Designing a minibinder against a Poribacteria restriction enzyme domain

An aspartate sits near the end of a helix in this target, with an isoleucine next door and an arginine in the loop just beyond. The protein is a type I restriction enzyme R protein N-terminal domain-containing protein from a Poribacteria bacterium, and its partner here is an 88-residue helical minibinder. All the structures and outcomes below come from computer predictions, with nothing measured in a lab.

Target sequence: MQESEILSQMRQLVGEENLISSCSGEGCRVYLTDIPPERLIVDVDRLFDAHGLKSKRCDRFVLFTNLNKDSLVVVLIELKSGGFNTTDVFQQLQSSANFISDIIPRDCTTECIPILFHGKGMRKVQNTDLRRSEVLFRGEKVPIRRNNCGTQENLANVLRQAQVLS

Starting binder: NKKLKKKVKQKYLLLKVIMENFEARGNIDPKVVEELFKLLKLIMSGSPKDLEEQLKALHKLFKFVVKLYEERRERENSKSSKKRKRKQ

The binder's first helix lies across target residues L13, H51 and D102 through R106, while its third helix meets the target's H51, L53 and N98. Every mutation is in the binder, and each variant is built on and compared with the running best, initially the starting design.

1. What happens with N21D and R73W? In the first helix, N21 hydrogen-bonds to the backbone of target D102 and I104; in the third, R73 rests against target N98. Predicted affinity decreases sharply, and the complex cannot be modelled reliably. Aspartate lacks asparagine's hydrogen-bond donor and puts negative charge near target D102, a plausible cause, though the bulky tryptophan could also be responsible.

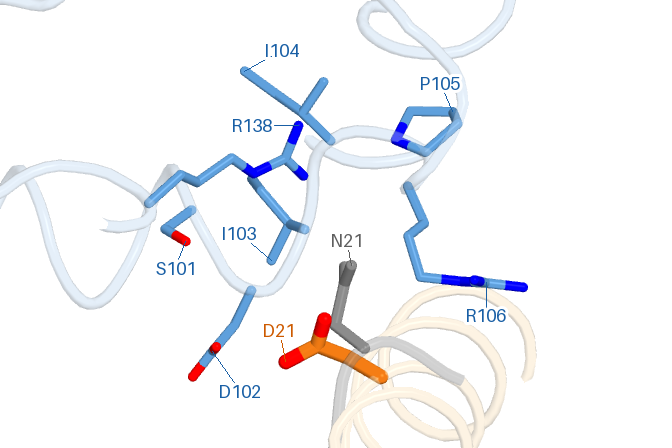
The N21D site with target S101 through R106 and R138, showing the old side chain in gray, the new one in orange and target residues in blue. Here and below, any dashes link polar atoms that lie close in one sampled model; a bond that most other predictions lack is treated as absent in the text.

2. How does I18A fare? I18, in the first helix, leans on target I103. Computed binding goes down. Alanine only grazes target D102, and new contacts from binder L13 and H59 do not compensate. The methyl group is probably too short to cover the target's hydrophobic isoleucine.

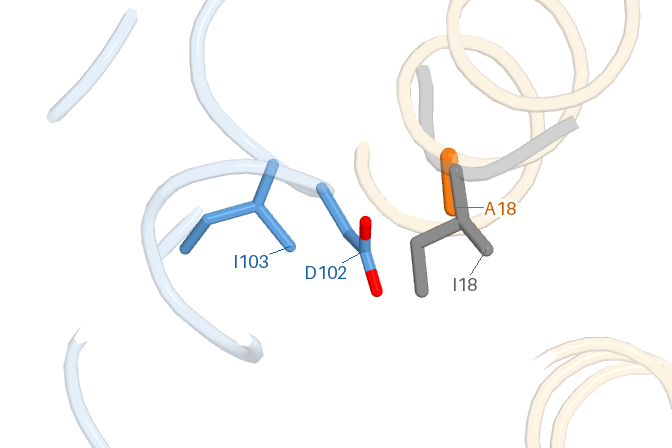
I18A with target D102 and I103.

3. What about E20D with R86I? Neither E20 in the first helix nor R86 in the third keeps a steady contact with the target. The predicted effect is positive, and this variant becomes the running best. D20 brushes target R106, while I86 has no lasting partner. Binder N21 now lies against R106 and binder E23 forms a salt bridge with it, so a better fit around that arginine may be the reason, although neither mutation can be credited separately.

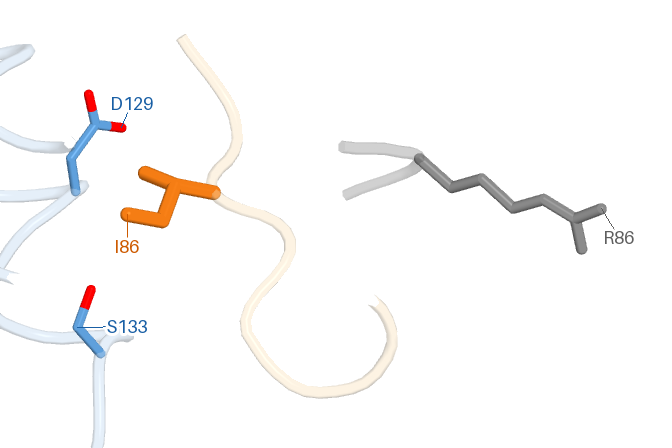
R86I with target D129 and S133, the old binder superimposed on the new pose.

4. What does Y69E do? This third-helix tyrosine packs against target N98 and D102 and hydrogen-bonds to the backbone of target F99. The variant outperforms the running best in silico and replaces it. That is surprising, since E69 puts negative charge near D102. However, binder R73 gains a salt bridge with D102, perhaps because the ring is out of the way. Binder N21 picks up the backbone of target R106 while losing contacts with target D102 and R138, and the bridge from binder E23 drops out.

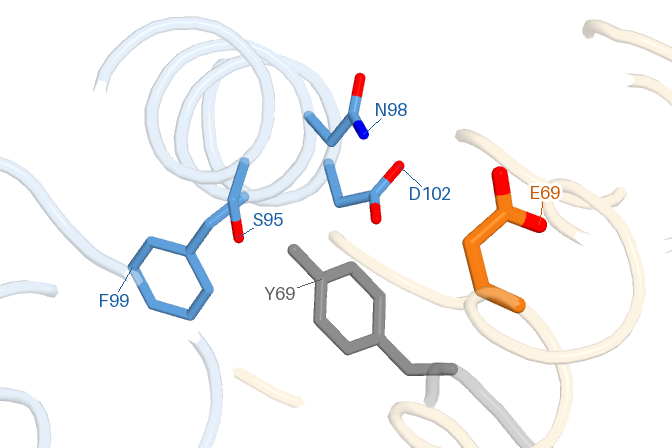
Y69E with target S95, N98, F99 and D102.

5. How do V17R and R73Y compare? V17, in the first helix, touches target L13 and I103, while R73 engages target N98 and bridges to D102. Computed binding holds about level, and the running best stays. R17 keeps the valine's contacts, adds target P105, and hydrogen-bonds to target Q9 and the I103 backbone. Y73 hydrogen-bonds to D102 and the N98 backbone. Arginine's hydrocarbon stem may stand in for valine, and tyrosine's hydrogen bond for the salt bridge, though opposing effects could also cancel.

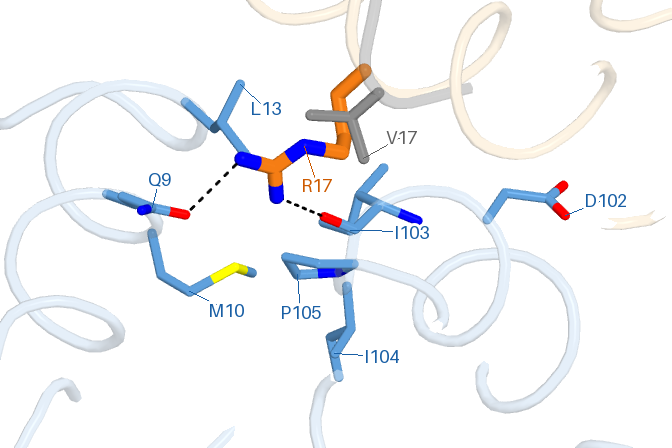
V17R with target Q9, L13 and D102 through P105.

6. What follows from Q10M and E69K? Q10, in the first helix, skims target Q12 through G15 and E17, while E69 sits near target D102. The pair is predicted to impair binding severely. M10 settles against Q12, and K69 forms a salt bridge with D102, so the contacts alone do not explain the loss. Methionine may be a poor substitute for a polar amide, or lysine may compete with the binder's R25 and R73 around the same aspartate.

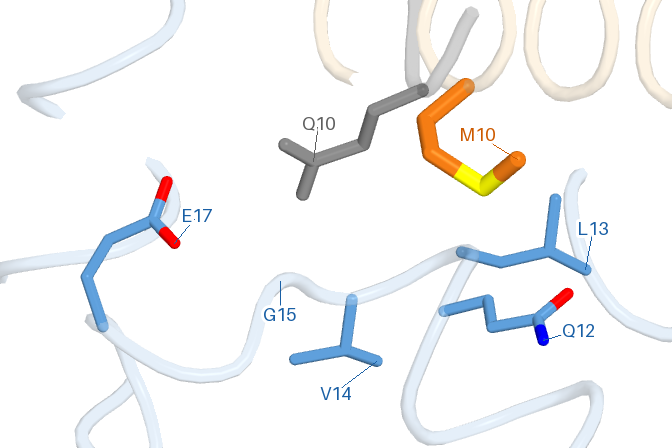
Q10M with target Q12 through G15 and E17.

7. What is the effect of K2E and K85R? These lysines lie near opposite ends of the binder, and neither touches the target consistently. Predicted affinity increases, making this the running best. The replacements have no steady target contacts either, and binder N21 merely trades its hydrogen bond to the target R106 backbone for one to R138. The contacts offer no clear explanation. Glutamate often stabilizes the start of a helix, which is one possibility.

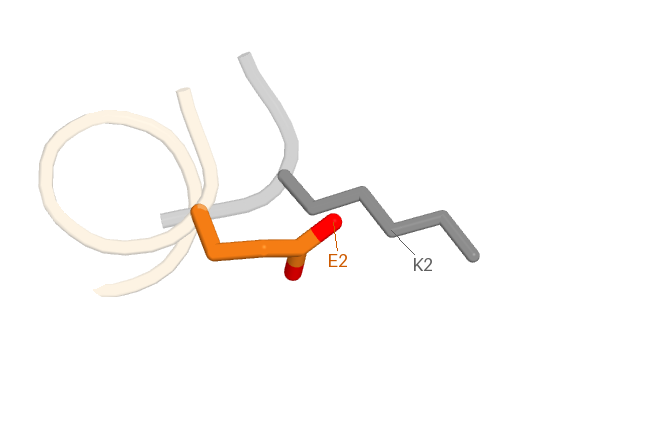
K2E, with no target residue close enough to draw.

8. Where do V17T and M44A lead? V17 nestles among target L13, I103 and I104, while M44, in the second helix, has no regular target partner. This variant underperforms in silico. T17 touches I103 and P105 but gives up L13 and I104, and A44 stays out of the interface. Threonine may be unsuitable because it places a hydroxyl directly on the hydrophobic patch. Shortening M44 could also disturb the binder's own packing.

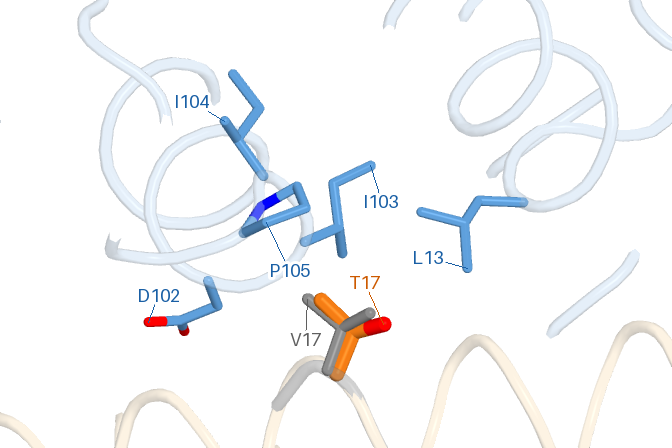
V17T with target L13 and D102 through P105.

9. How about V66L with E69Q? Both are in the third helix, V66 against target L53 and E69 near target D102. Predicted affinity is essentially unchanged, and neither mutation is kept. Q69 removes the like-charge pairing and hydrogen-bonds to D102, while L66 makes only glancing contact with L53 and D102. A gain at one position may offset a loss at the other, or both may matter little.

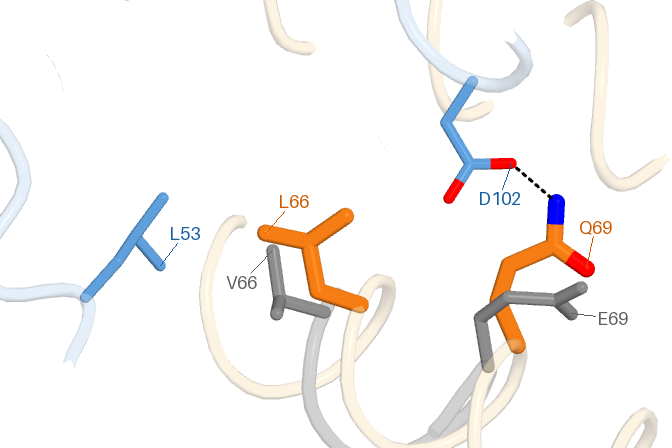
E69Q and V66L with target L53 and D102.

10. What comes of L14Y and F62Y? L14, in the first helix, sits against target L13 and I103, and F62, in the third, against target H51 and L53. Computed binding goes down steeply. Y14 keeps I103 but leaves L13 for target H51 and F99, Y62 retains the phenylalanine's partners, and binder K11 stops packing against H51. The larger ring at 14 may crowd the site, or either hydroxyl may be costly to bury.

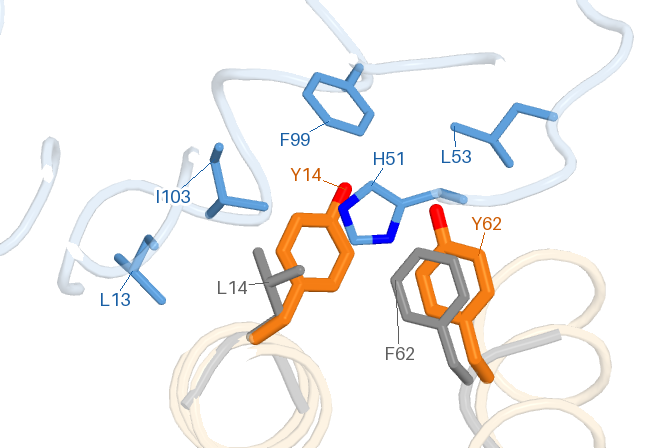
L14Y and F62Y with target L13, H51, L53, F99 and I103.

11. What does I18M change? In the running best, I18 lies against target D102 and I103. The predicted effect is strongly negative. Methionine keeps both partners and reaches target F99, but binder K11 loses its hydrogen bond to target H51, binder F62 leaves that histidine, and binder N21 lets go of target R138. The longer, more flexible side chain seems to unsettle its neighbours. Together with the alanine result, this suggests that isoleucine's compact, branched shape matters.

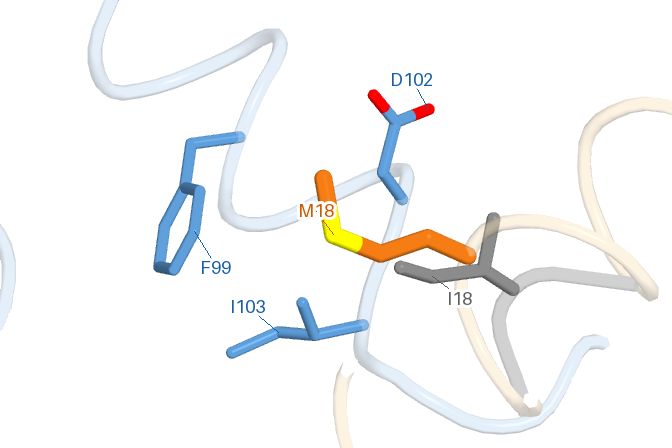
I18M with target F99, D102 and I103.

12. And I18M together with V66L? The original residues contact target D102 and I103, and target L53, respectively. Again, predicted affinity decreases greatly. M18 retains the isoleucine's partners, L66 has no lasting contact, and binder K11 once more swaps its hydrogen bond to target H51 for one to the target A50 backbone. Since I18M alone produces a large drop, it is the likelier cause.

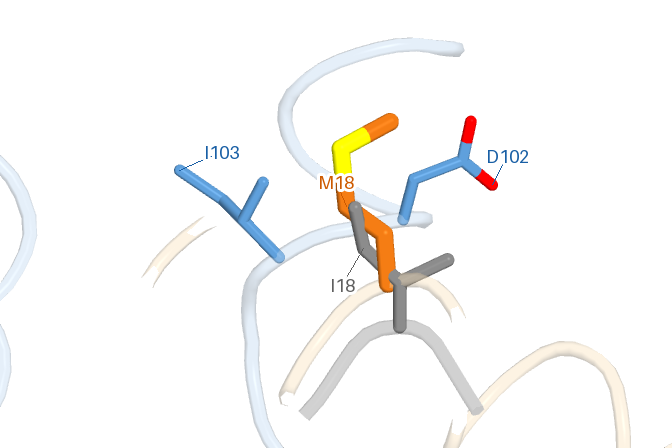
I18M with target D102 and I103.

13. Does L40A make a difference? L40 belongs to the second helix and is not a steady part of the interface. Computed binding stays about the same, so the running best keeps its leucine. Alanine makes no regular target contact either, suggesting that the modelled interface depends little on this side chain.

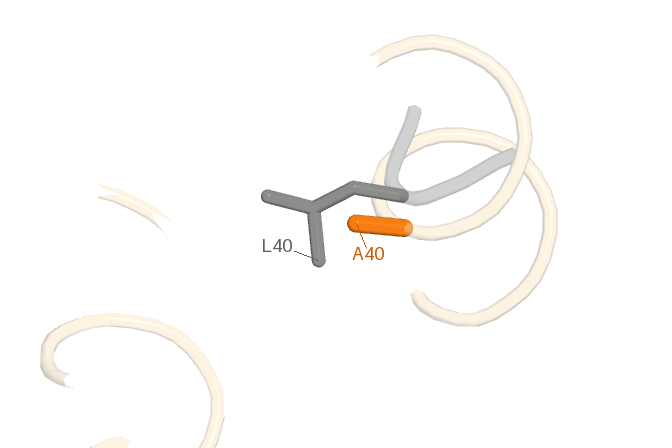
L40A, with no target residue in drawing range.

14. What about P48G and Q88N? P48 is in a binder loop and Q88 ends the chain, both without stable target contacts. The predicted effect is neutral, and neither is carried forward. The new residues also stay out of the interface. Binder N21 switches from target R138 to the R106 backbone, which suggests that its choice between these partners is not decisive.

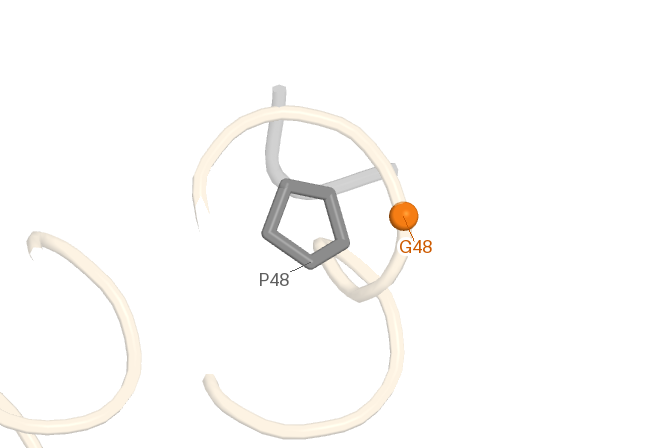
P48G, with the old binder superimposed on the new pose and no target residue near enough to show.

15. How does Q10Y fare alongside I18K? In the running best, Q10 hydrogen-bonds to the backbone of target L13 and V14, and I18 contacts target D102 and I103. The combination is predicted to impair binding badly, and no trustworthy bound structure emerges. Lysine would place a long, charged side chain at a position already sensitive to shape, while tyrosine removes the glutamine's amide. Either could account for the result.

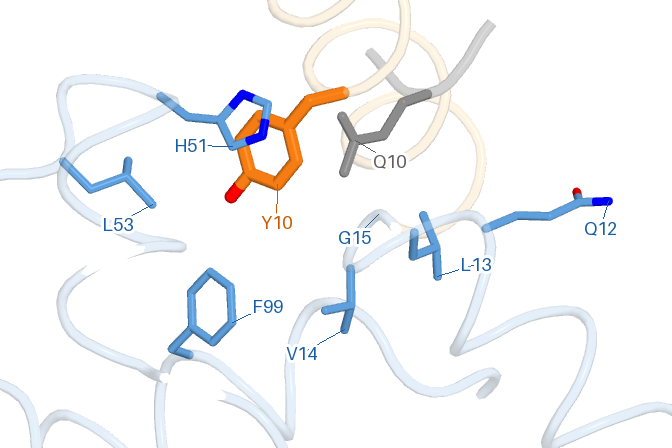
Q10Y with target Q12 through G15, H51, L53 and F99.

16. What happens when Q10Y is paired with V17F? Q10 holds the target backbone at L13 and V14, and V17 touches target L13, I103 and I104. The variant underperforms by a wide margin in silico, with its placement on the target left uncertain. A rigid ring at 17 may not fit where flexible arginine does. Every variant replacing Q10 does poorly, which casts suspicion on that position too, but none changes it alone.

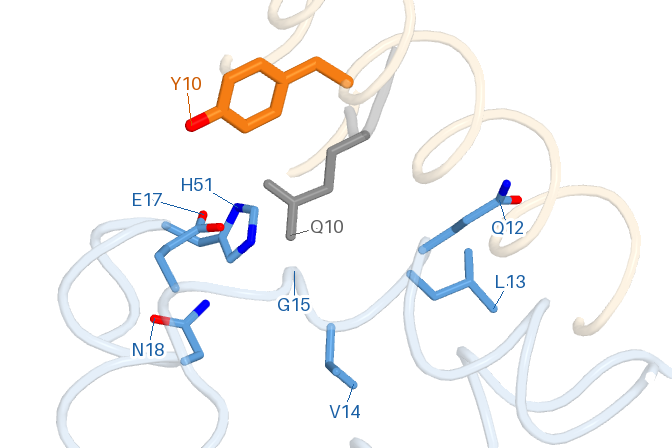
Q10Y with target Q12 through G15, E17, N18 and H51, the variant superimposed on the earlier design's pose.

17. What do D20E and V66I do? D20 lightly touches target R106, and V66 rests on target L53. Predicted affinity barely moves, leaving the running best in place. E20 has no steady target contact, while I66 keeps L53, so a slightly larger branched side chain appears acceptable there. Restoring glutamate at 20 with little apparent cost also cautions against crediting E20D for the earlier gain.

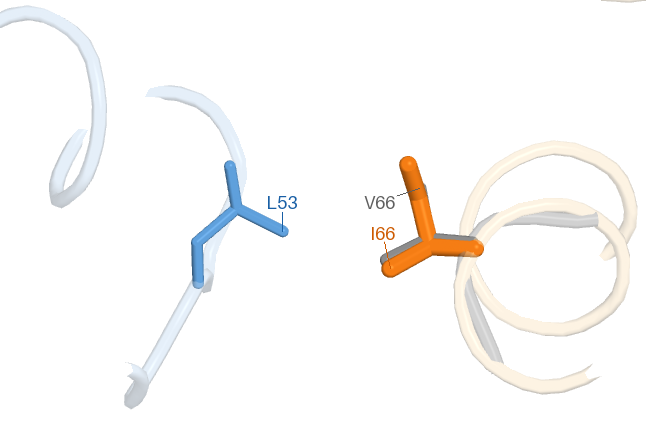
V66I with target L53.

The overall best is variant 7, which carries K2E, E20D, Y69E, K85R and R86I. Its predicted binding is far better than the starting design's, and its interface is modelled with confidence, including the salt bridge between binder E23 and target R106.

Final binder: NEKLKKKVKQKYLLLKVIMDNFEARGNIDPKVVEELFKLLKLIMSGSPKDLEEQLKALHKLFKFVVKLEEERRERENSKSSKKRRIKQ

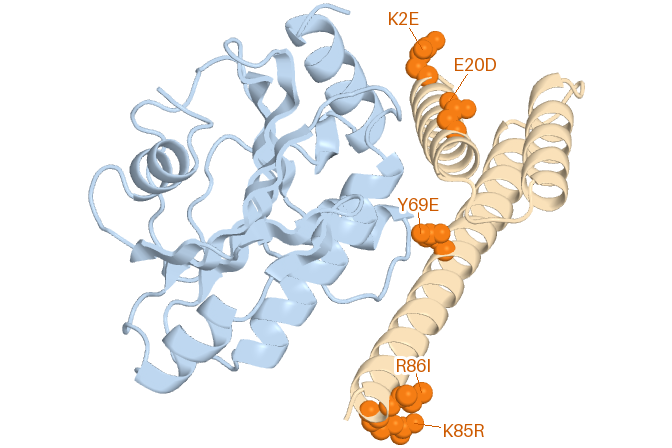
The final complex, with the target in pale blue, the binder in pale orange and side chains that differ from the start as orange spheres.

What does this target want from a binder? The predictions favor compact hydrophobic side chains over target L13 and I103, supplied by binder L14, V17 and I18. The clearest preference is for isoleucine at 18, where alanine and methionine each lower computed binding on their own. Around target H51 and L53, the favored design keeps binder K11, H59 and F62, with valine or isoleucine at 66.

At the polar edges, the predictions favor keeping the amides of binder Q10 and N21, which hydrogen-bond to the target backbone, although neither is tested alone. Binder R25 and R73 pair with target D102, and binder E23 and A24 meet target R106. At binder position 69, glutamate is favored over tyrosine, and glutamine may serve as well.

The modelled results argue against shrinking or lengthening residue 18 and, less firmly because the mutations come in pairs, against threonine at 17, aspartate at 21, lysine at 69 and aromatic rings at 10, 14 or 17. An added contact is no guarantee of better predicted binding, and some gains come from mutations with no steady target contact at all.